Engineer: The target is the sulfur carrier subunit of molybdopterin synthase from Pirellulaceae. Its site spans strands and loops, including the C-terminal tail.

Target sequence: MKFNVLLFAGLRDAAGSDSIDVELTQPIVAGDLIQAIAVALPQAESLVRHSRLAIDGTYINSDGNVETSSAEFALIPPVSGG

Starting antibody Fv: VH: QVQLQESGPGLVKPSETLSLTCTVSGFSLTSYSQHWVRQAPGKGLEWLGVIFRSGRTEYNTPFTSRLTISVDTSKNQFSLKLSSVTAADTAVYYCARVDMFAMDHWGQGTLVTVSS VL: EIVLTQSPDFQSVTPKEKVTITCRASQSIHEELHWYQQKPDQSPKLLIKHASTLESGIPSRFSGSGSGTDFTLTINSLEAEDAATYYCQQALELPWTFGQGTKLEIK

Computed backbone of the complex, before any changes:
């Protein structure tokens, strides 16, 4: 199952792209997506692991089930001052 | 330079369909979600809905039966249609780009008046 | 849906004063609150994102604070150009909602 995950801020800088593709096999929870992205972006692993996943505009817990890849996936990094 | 510009008829008759287009430049529609917001004269802001990069839409509850948002990436445009309008739909309509769930760039807005 | 209630609805203020506007959410929204400024006959403009992060190009006299249900926008030394209506907006979940607005006027 392939996911295209929208990135922001320092995650875009690290990826050199507005998004990243990862492939996973069911069963999938949100934490698995975060882990796959961390492996794909080792230069930003800490930032990825502190980021939150959102599906179709709503944040999801790391243990939340991911049943489909046809939604909009976004990885939202923590916002730091300045 | 990120820019968004609304366009469409400024006058719509009751019961007809309000149709607006937002033309964008300075960013790719495939990299962001696109939102519509409106503001009745002298009133506050009201979120109408979004079209995601996937093509999936979400509409504010009062509009689920009347609102359609669509995108044409080849034209750098996304559009709003609101059917069966009444005077209560008279408002300034804004399109907006969203970055990290904040509306960081807005169009200039276009007033649509619903009047016979 | 999440209701945002701003206070006050309206405030007449003197330049150089410190101004505080509050926004209260009907349930916890963590830090997913944004503030917008709308000057007369203009589009809204993002001021503060994620409760406390100043948007690029916004003067440092603006600041935001709060988490959970209680949020504050502060203007440390009001300037004449700050006469506007201010809106809070939650982005924790769809549908996104705005506060009713707080209008600031200069005395």
């Amino acid at each position: 199952m392939k996911f295209n995950v929208l990135l922001f801020a320092g995650l875009r800088d690290a990826a050199g792209s507005d998004s990243i593709d990862v492939e996973l096999t069911q069963p999938i929870v949100a934490g698995d997506l975060i882990q796959a992205i961390a492996v794909a972006l080792p230069q930003a692993e800490s930032l990825v692991r502190h980021s939150r996943l959102a599906i179709d505009g709503t944040y999801i817990n790391s243990d939340g089930n991911v049943e489909t890849s046809s939604a909009e996936f976004a990885l939202i990094p923590p916002v730091s001052g300045g | 330079q990120v820019q968004l510009q609304e366009s469409g008829p400024g006058l719509v008759k009751p019961s007809e369909t309000l149709s607006l287009t937002c033309t964008v430049s300075g960013f790719s529609l495939t990299s962001y979600s696109q939102h519509w917001v409106r503001q009745a004269p002298g009133k506050g802001l009201e979120w109408l809905g979004v079209i995601f990069r996937s093509g999936r839409t979400e509409y504010n509850t009062p509009f689920t039966s009347r609102l359609t948002i669509s995108v044409d990436t080849s034209k750098n445009q996304f559009s709003l249609k609101l059917s069966s309008v009444t005077a209560a739909d008279t408002a300034v309509y804004y399109c907006a780009r969203v970055d990290m769930f904040a509306m960081d760039h807005w169009g200039q807005g276009t007033l649509v008046t619903v009047s016979s | 849906e999440i209701v945002l209630t701003q206070s006050p609805d309206f405030q007449s203020v003197t330049p150089k004063e410190k101004v505080t506007i509050t926004c209260r959410a009907s349930q916890s929204i963590h830090e997913e609150l944004h503030w917008y400024q709308q000057k007369p006959d203009q589009s809204p403009k993002l001021l503060i994102k994620h409760a406390s992060t100043l948007e690029s190009g916004i003067p440092s006299r603006f600041s935001g604070s709060g988490s959970g249900t209680d949020f504050t926008l502060t203007i440390n030394s009001l300037e004449a150009e700050d006469a506007a209506t201010y809106y809070c907006q939650q982005a924790l979940e769809l549908p996104w909602t705005f506060g009713q607005g707080t209008k600031l006027e200069i005395k």

Analyst: The structures and binding effects here all come from computation, with nothing measured. Numbering is sequential along each chain. Antibody residues are marked VH or VL; all others are the target's.

Engineer: The first candidate is VH S33->M/F52->Y. VH S33 grazes target E72, while VH F52 rests against D56, G57 and E72. What's the predicted effect on binding?

Analyst: Neutral, so the start remains the parent, our best design so far. The methionine skims F8 and E72, and the tyrosine hydrogen-bonds to the D56 backbone but loses the packing against G57. Their separate effects are unknown.

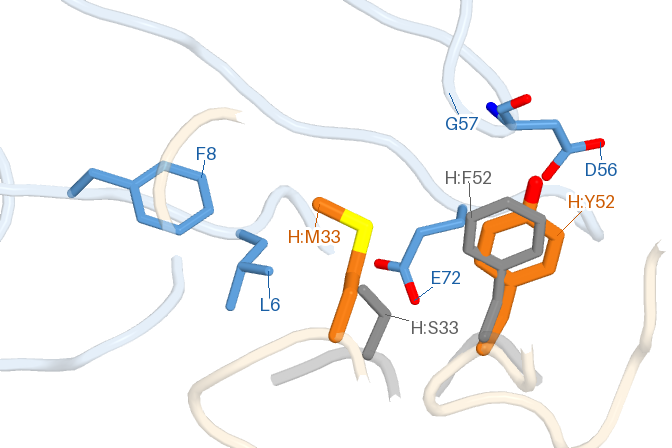
VH S33->M/F52->Y near target L6, F8, D56, G57 and E72, with old side chains gray, new ones orange and target residues blue. Only one of the repeated predictions is pictured each time, with dashes for its possible hydrogen bonds; some don't hold up in repeat predictions, and the text doesn't count them.

Engineer: VH E58 has no stable target contact. How would affinity compare with VH E58->K?

Analyst: It's predicted to be higher, and this becomes the parent. The lysine lies against target D56, while VH R56 gains contact with A71 and a hydrogen bond to the S70 backbone. Positive charge probably suits the neighboring aspartate better than negative charge does.

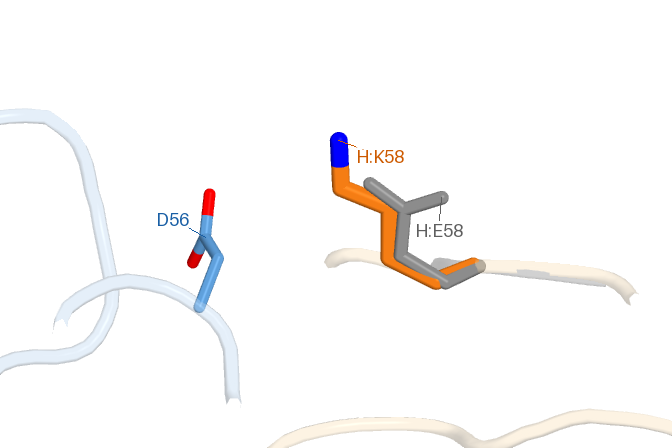
VH E58->K beside target D56.

Engineer: VL S52 brushes G81 and G82 in the target's tail. Does VL S52->N improve recognition?

Analyst: No, predicted recognition is unaffected, and the parent stays. The asparagine makes no lasting contact, suggesting that the serine's light touch contributes little.

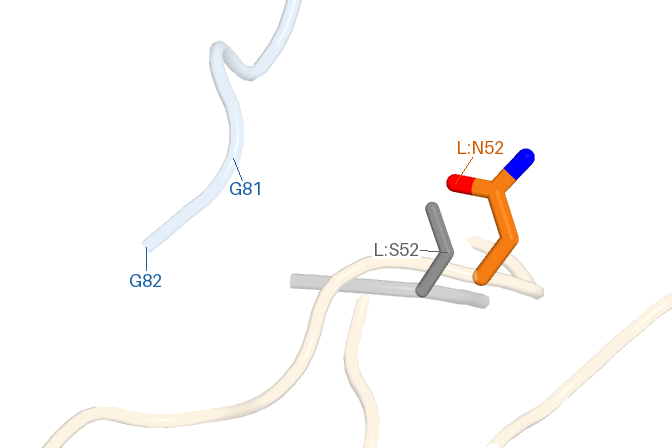
VL S52->N with target G81 and G82.

Engineer: VH M100 sits against target F8, I76 and P77. Is VH M100->E a help, a hindrance or neither?

Analyst: A predicted hindrance, so methionine stays. Glutamate keeps only the F8 contact. This patch is nonpolar and probably offers a carboxylate little compensation for shedding its water.

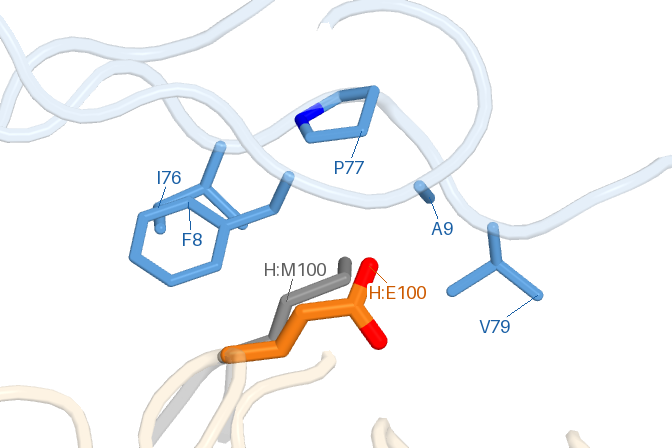
VH M100->E among target F8, A9, I76, P77 and V79.

Engineer: VL W96 only just reaches target G57. How do you rate VL W96->Q?

Analyst: It hurts predicted binding and is dropped. Glutamine has no persistent target contact, but losing so faint a touch hardly explains the result. The large ring may support the surrounding antibody loops.

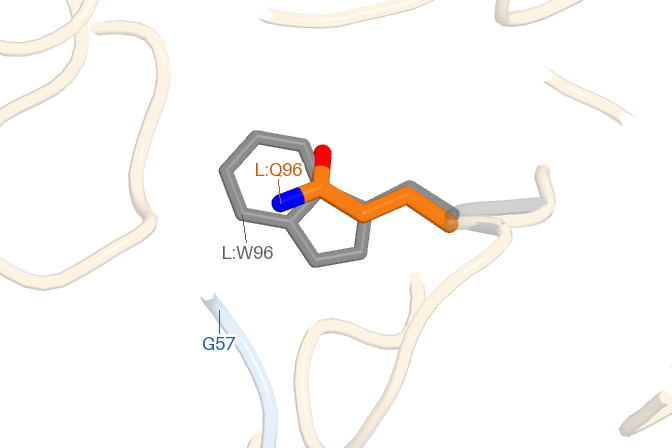
VL W96->Q near target G57.

Engineer: VL L92 leans on target Y59, and their backbones share a hydrogen bond. What does VL L92->F do to binding?

Analyst: The computed effect is positive, making this the parent. Phenylalanine keeps both interactions, and its ring may fit the tyrosine better. Elsewhere, VH K58 gains a salt bridge to D56 and VH R53 loses a backbone hydrogen bond to E72, so the cause may not be purely local.

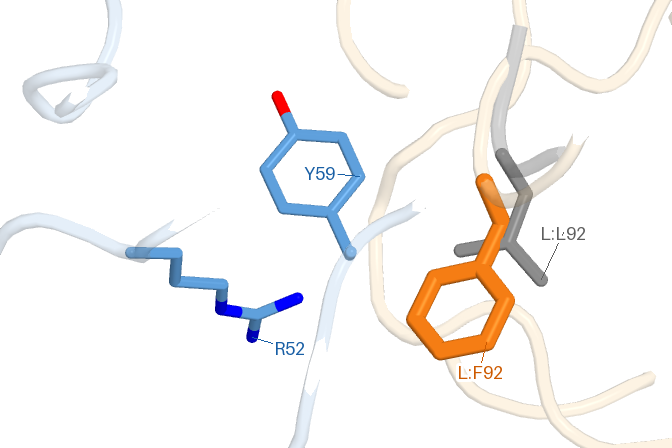
VL L92->F beside target R52 and Y59.

Engineer: Now imagine VL F92->E, replacing that ring against target Y59. How would affinity compare?

Analyst: Far higher in the prediction, and glutamate is carried forward. It preserves the packing and backbone bond with Y59 and adds a salt bridge to target R52. That pairing, unavailable to leucine or phenylalanine, likely outweighs the losses elsewhere: the VH S54 hydrogen bond to E72, the VH K58 salt bridge to D56 and the VH F101 contact with I76.

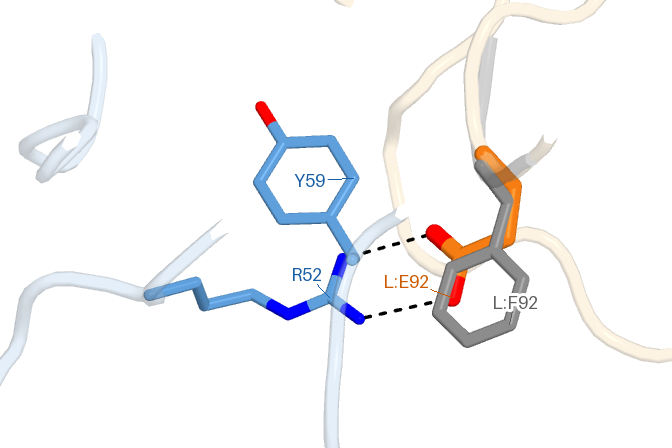
VL F92->E beside target R52 and Y59.

Engineer: VH K58 still lies against target D56. Does VH K58->Y improve recognition?

Analyst: No, modelled recognition worsens, so lysine stays. Tyrosine finds no stable contact, which fits a preference for a flexible, positive side chain near that aspartate.

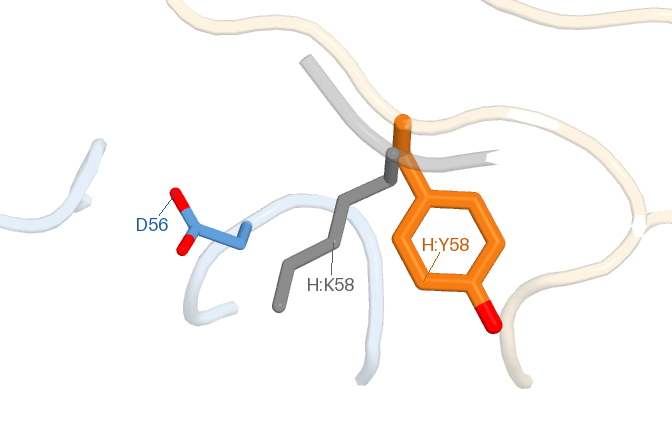
VH K58->Y with target D56.

Engineer: VL E93 rests on target T58. What's your verdict on VL E93->S?

Analyst: Neither help nor hindrance is predicted, and the parent is unchanged. Serine merely grazes T58, so close packing there seems dispensable.

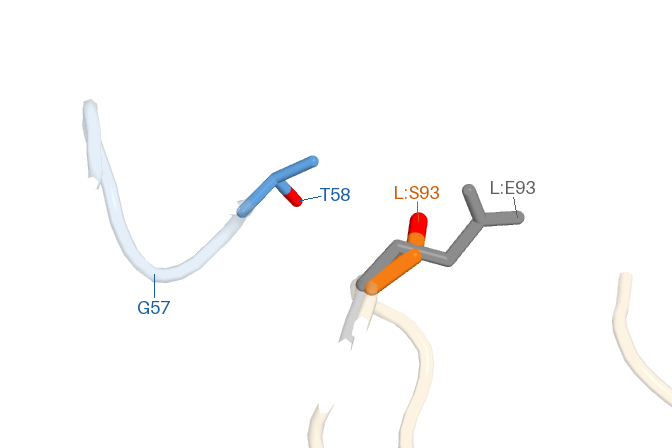
VL E93->S near target G57 and T58.

Engineer: VL E32 presses against target Y59 and hydrogen-bonds to it. Does VL E32->G help, hurt or make no difference?

Analyst: It hurts predicted binding, so glutamate remains. Glycine has no side chain and loses both interactions, probably leaving Y59 less well held.

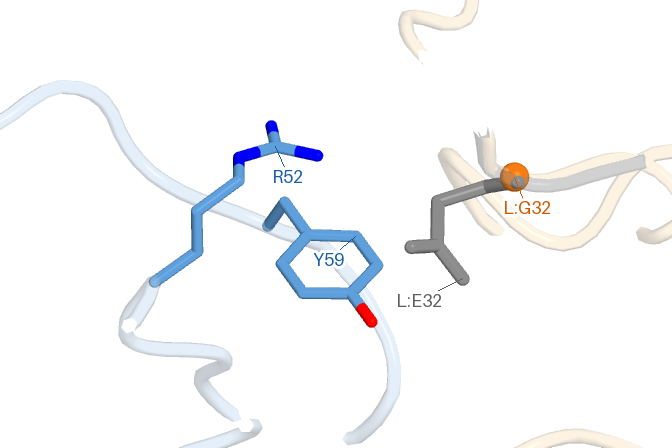
VL E32->G with target R52 and Y59.

Engineer: Next is VH K58->S/M100->E. In the parent, the lysine contacts target D56, and the methionine F8 and P77. What's the effect?

Analyst: Strongly negative in the prediction, and neither is kept. Serine loses D56 and glutamate retains only F8. New packing of VH R56 against D56 and VH F101 against A74 apparently cannot compensate. This candidate alone can't apportion the loss.

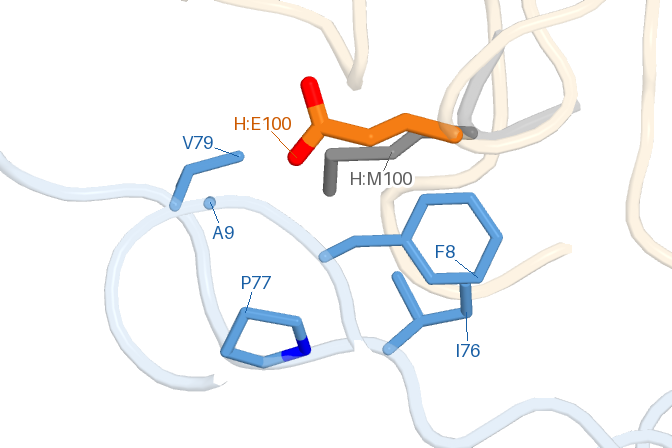
The VH M100->E replacement of this pair, with target F8, A9, I76, P77 and V79.

Engineer: Suppose only VH M100->E differs from this parent, again replacing the methionine against F8 and P77. Where does affinity land?

Analyst: It's predicted to be lower, so the parent stands. Again only the F8 contact survives. The drop is smaller than the pair's, suggesting that removing VH K58 carries its own cost.

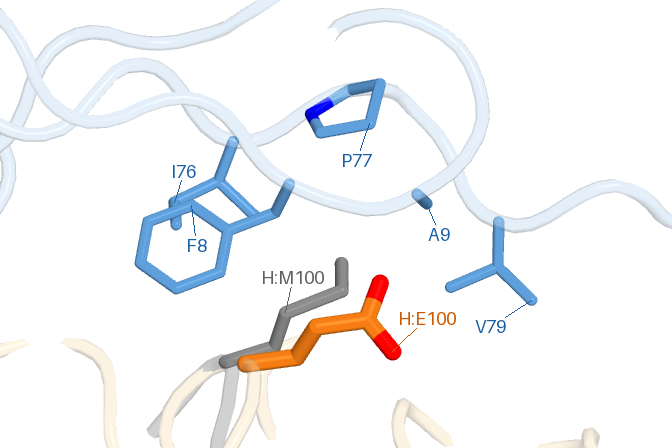
VH M100->E alone, with target F8, A9, I76, P77 and V79.

Engineer: VL T53 touches target V79. Is recognition better with VL T53->D?

Analyst: No, it's computed to be about the same, and threonine stays. Aspartate also contacts V79, so either small polar side chain seems adequate beside the tail.

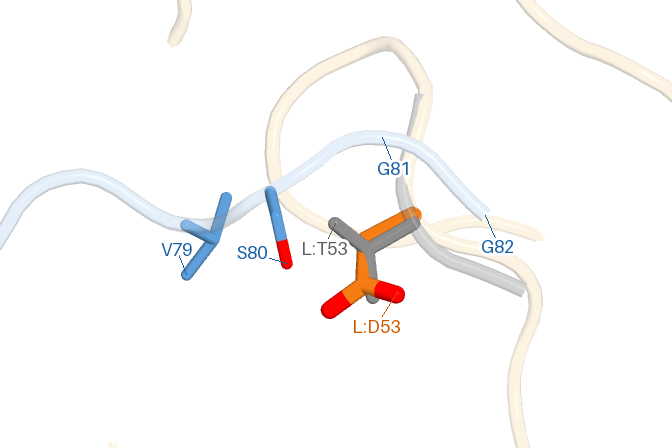
VL T53->D near target V79, S80, G81 and G82.

Engineer: Neither VH Q34 nor VH V98 consistently touches the target. Is VH Q34->G/V98->D a help, a hindrance or neither?

Analyst: A predicted help, and both enter the parent. The new residues make no stable target contact either, but VH F101 regains its packing against I76. An indirect adjustment of the loops is plausible, though neither replacement can be credited alone.

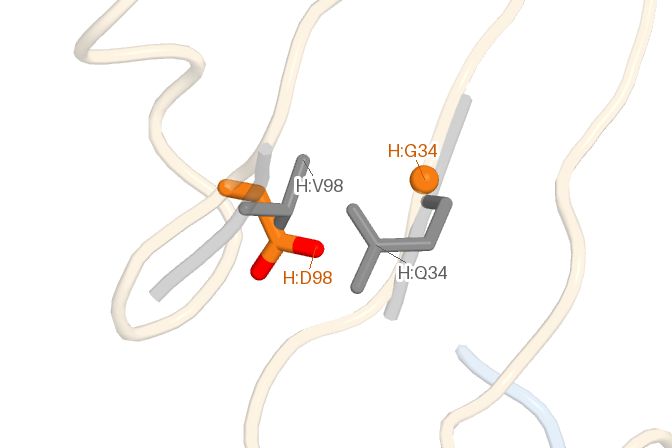
VH Q34->G/V98->D, with no target residue close enough to draw.

Engineer: VH F52 contacts target D56, G57 and E72. VL L94 sits against G57, its backbone hydrogen-bonded to T58. How do you rate VH F52->Y/VL L94->I?

Analyst: It hurts modelled binding, and both are dropped. Isoleucine keeps leucine's contacts, while tyrosine trades packing against G57 for hydrogen bonds to the D56 and G57 backbones. The same tyrosine appears in the earlier neutral pair, so the cause is unresolved, but extra hydrogen bonds guarantee no gain.

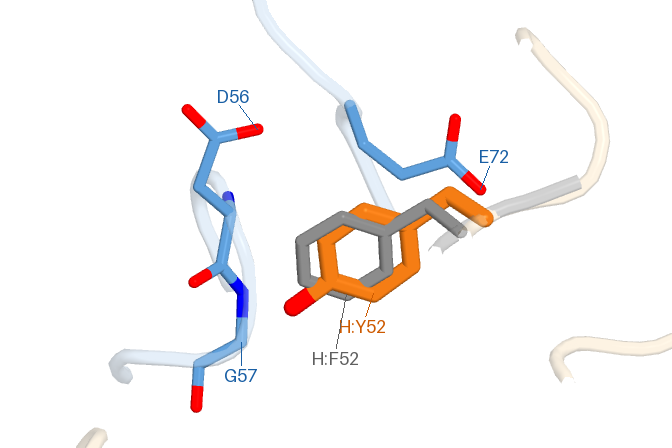
The VH F52->Y replacement of this pair, with target D56, G57 and E72.

Engineer: Back to VL E93, against target T58. What's the effect of VL E93->Y?

Analyst: Negative, by prediction, so it isn't kept. Tyrosine still rests on T58, leaving the loss unexplained by contacts. Since serine is tolerated, bulk is a likelier problem than the missing charge.

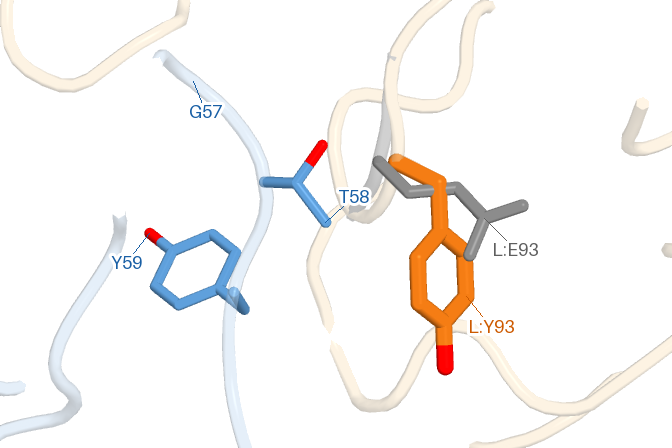
VL E93->Y near target G57, T58 and Y59.

Engineer: Which candidate is best overall?

Analyst: The one carrying VH Q34->G/E58->K/V98->D and VL L92->E. It's predicted to bind far better than the start, with a confidently modelled interface.

Its sequence: VH: QVQLQESGPGLVKPSETLSLTCTVSGFSLTSYSGHWVRQAPGKGLEWLGVIFRSGRTKYNTPFTSRLTISVDTSKNQFSLKLSSVTAADTAVYYCARDDMFAMDHWGQGTLVTVSS VL: EIVLTQSPDFQSVTPKEKVTITCRASQSIHEELHWYQQKPDQSPKLLIKHASTLESGIPSRFSGSGSGTDFTLTINSLEAEDAATYYCQQAEELPWTFGQGTKLEIK

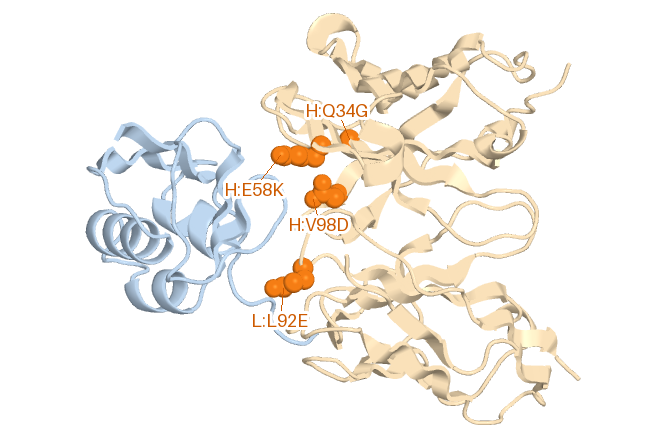
The whole final complex, with the target pale blue, the binder pale orange and side chains that differ from the start as orange spheres.

Engineer: What does this target want from a binder?

Analyst: The predictions favor complementary charges around a nonpolar center. Glutamate at VL 92 pairs with target R52, which VL H30 also hydrogen-bonds to, while VH K58 and VH R56 both form salt bridges to D56 in the final model. Hydrophobic VH M100 covers F8, I76 and P77, and aromatic VH F101, never varied here, meets A54, G57, Y59 and I76. Target Y59 also takes hydrogen bonds from VL E32 and the VL E92 backbone.

They also favor keeping VL W96, VH F52 together with VL L94, and the VH G34/D98 pair, while VL 52 and VL 53 tolerate the small polar replacements tried. They disfavor glutamate against the nonpolar patch at VH 100, losing the positive charge at VH 58, removing the side chain at VL 32 and placing a bulky ring at VL 93.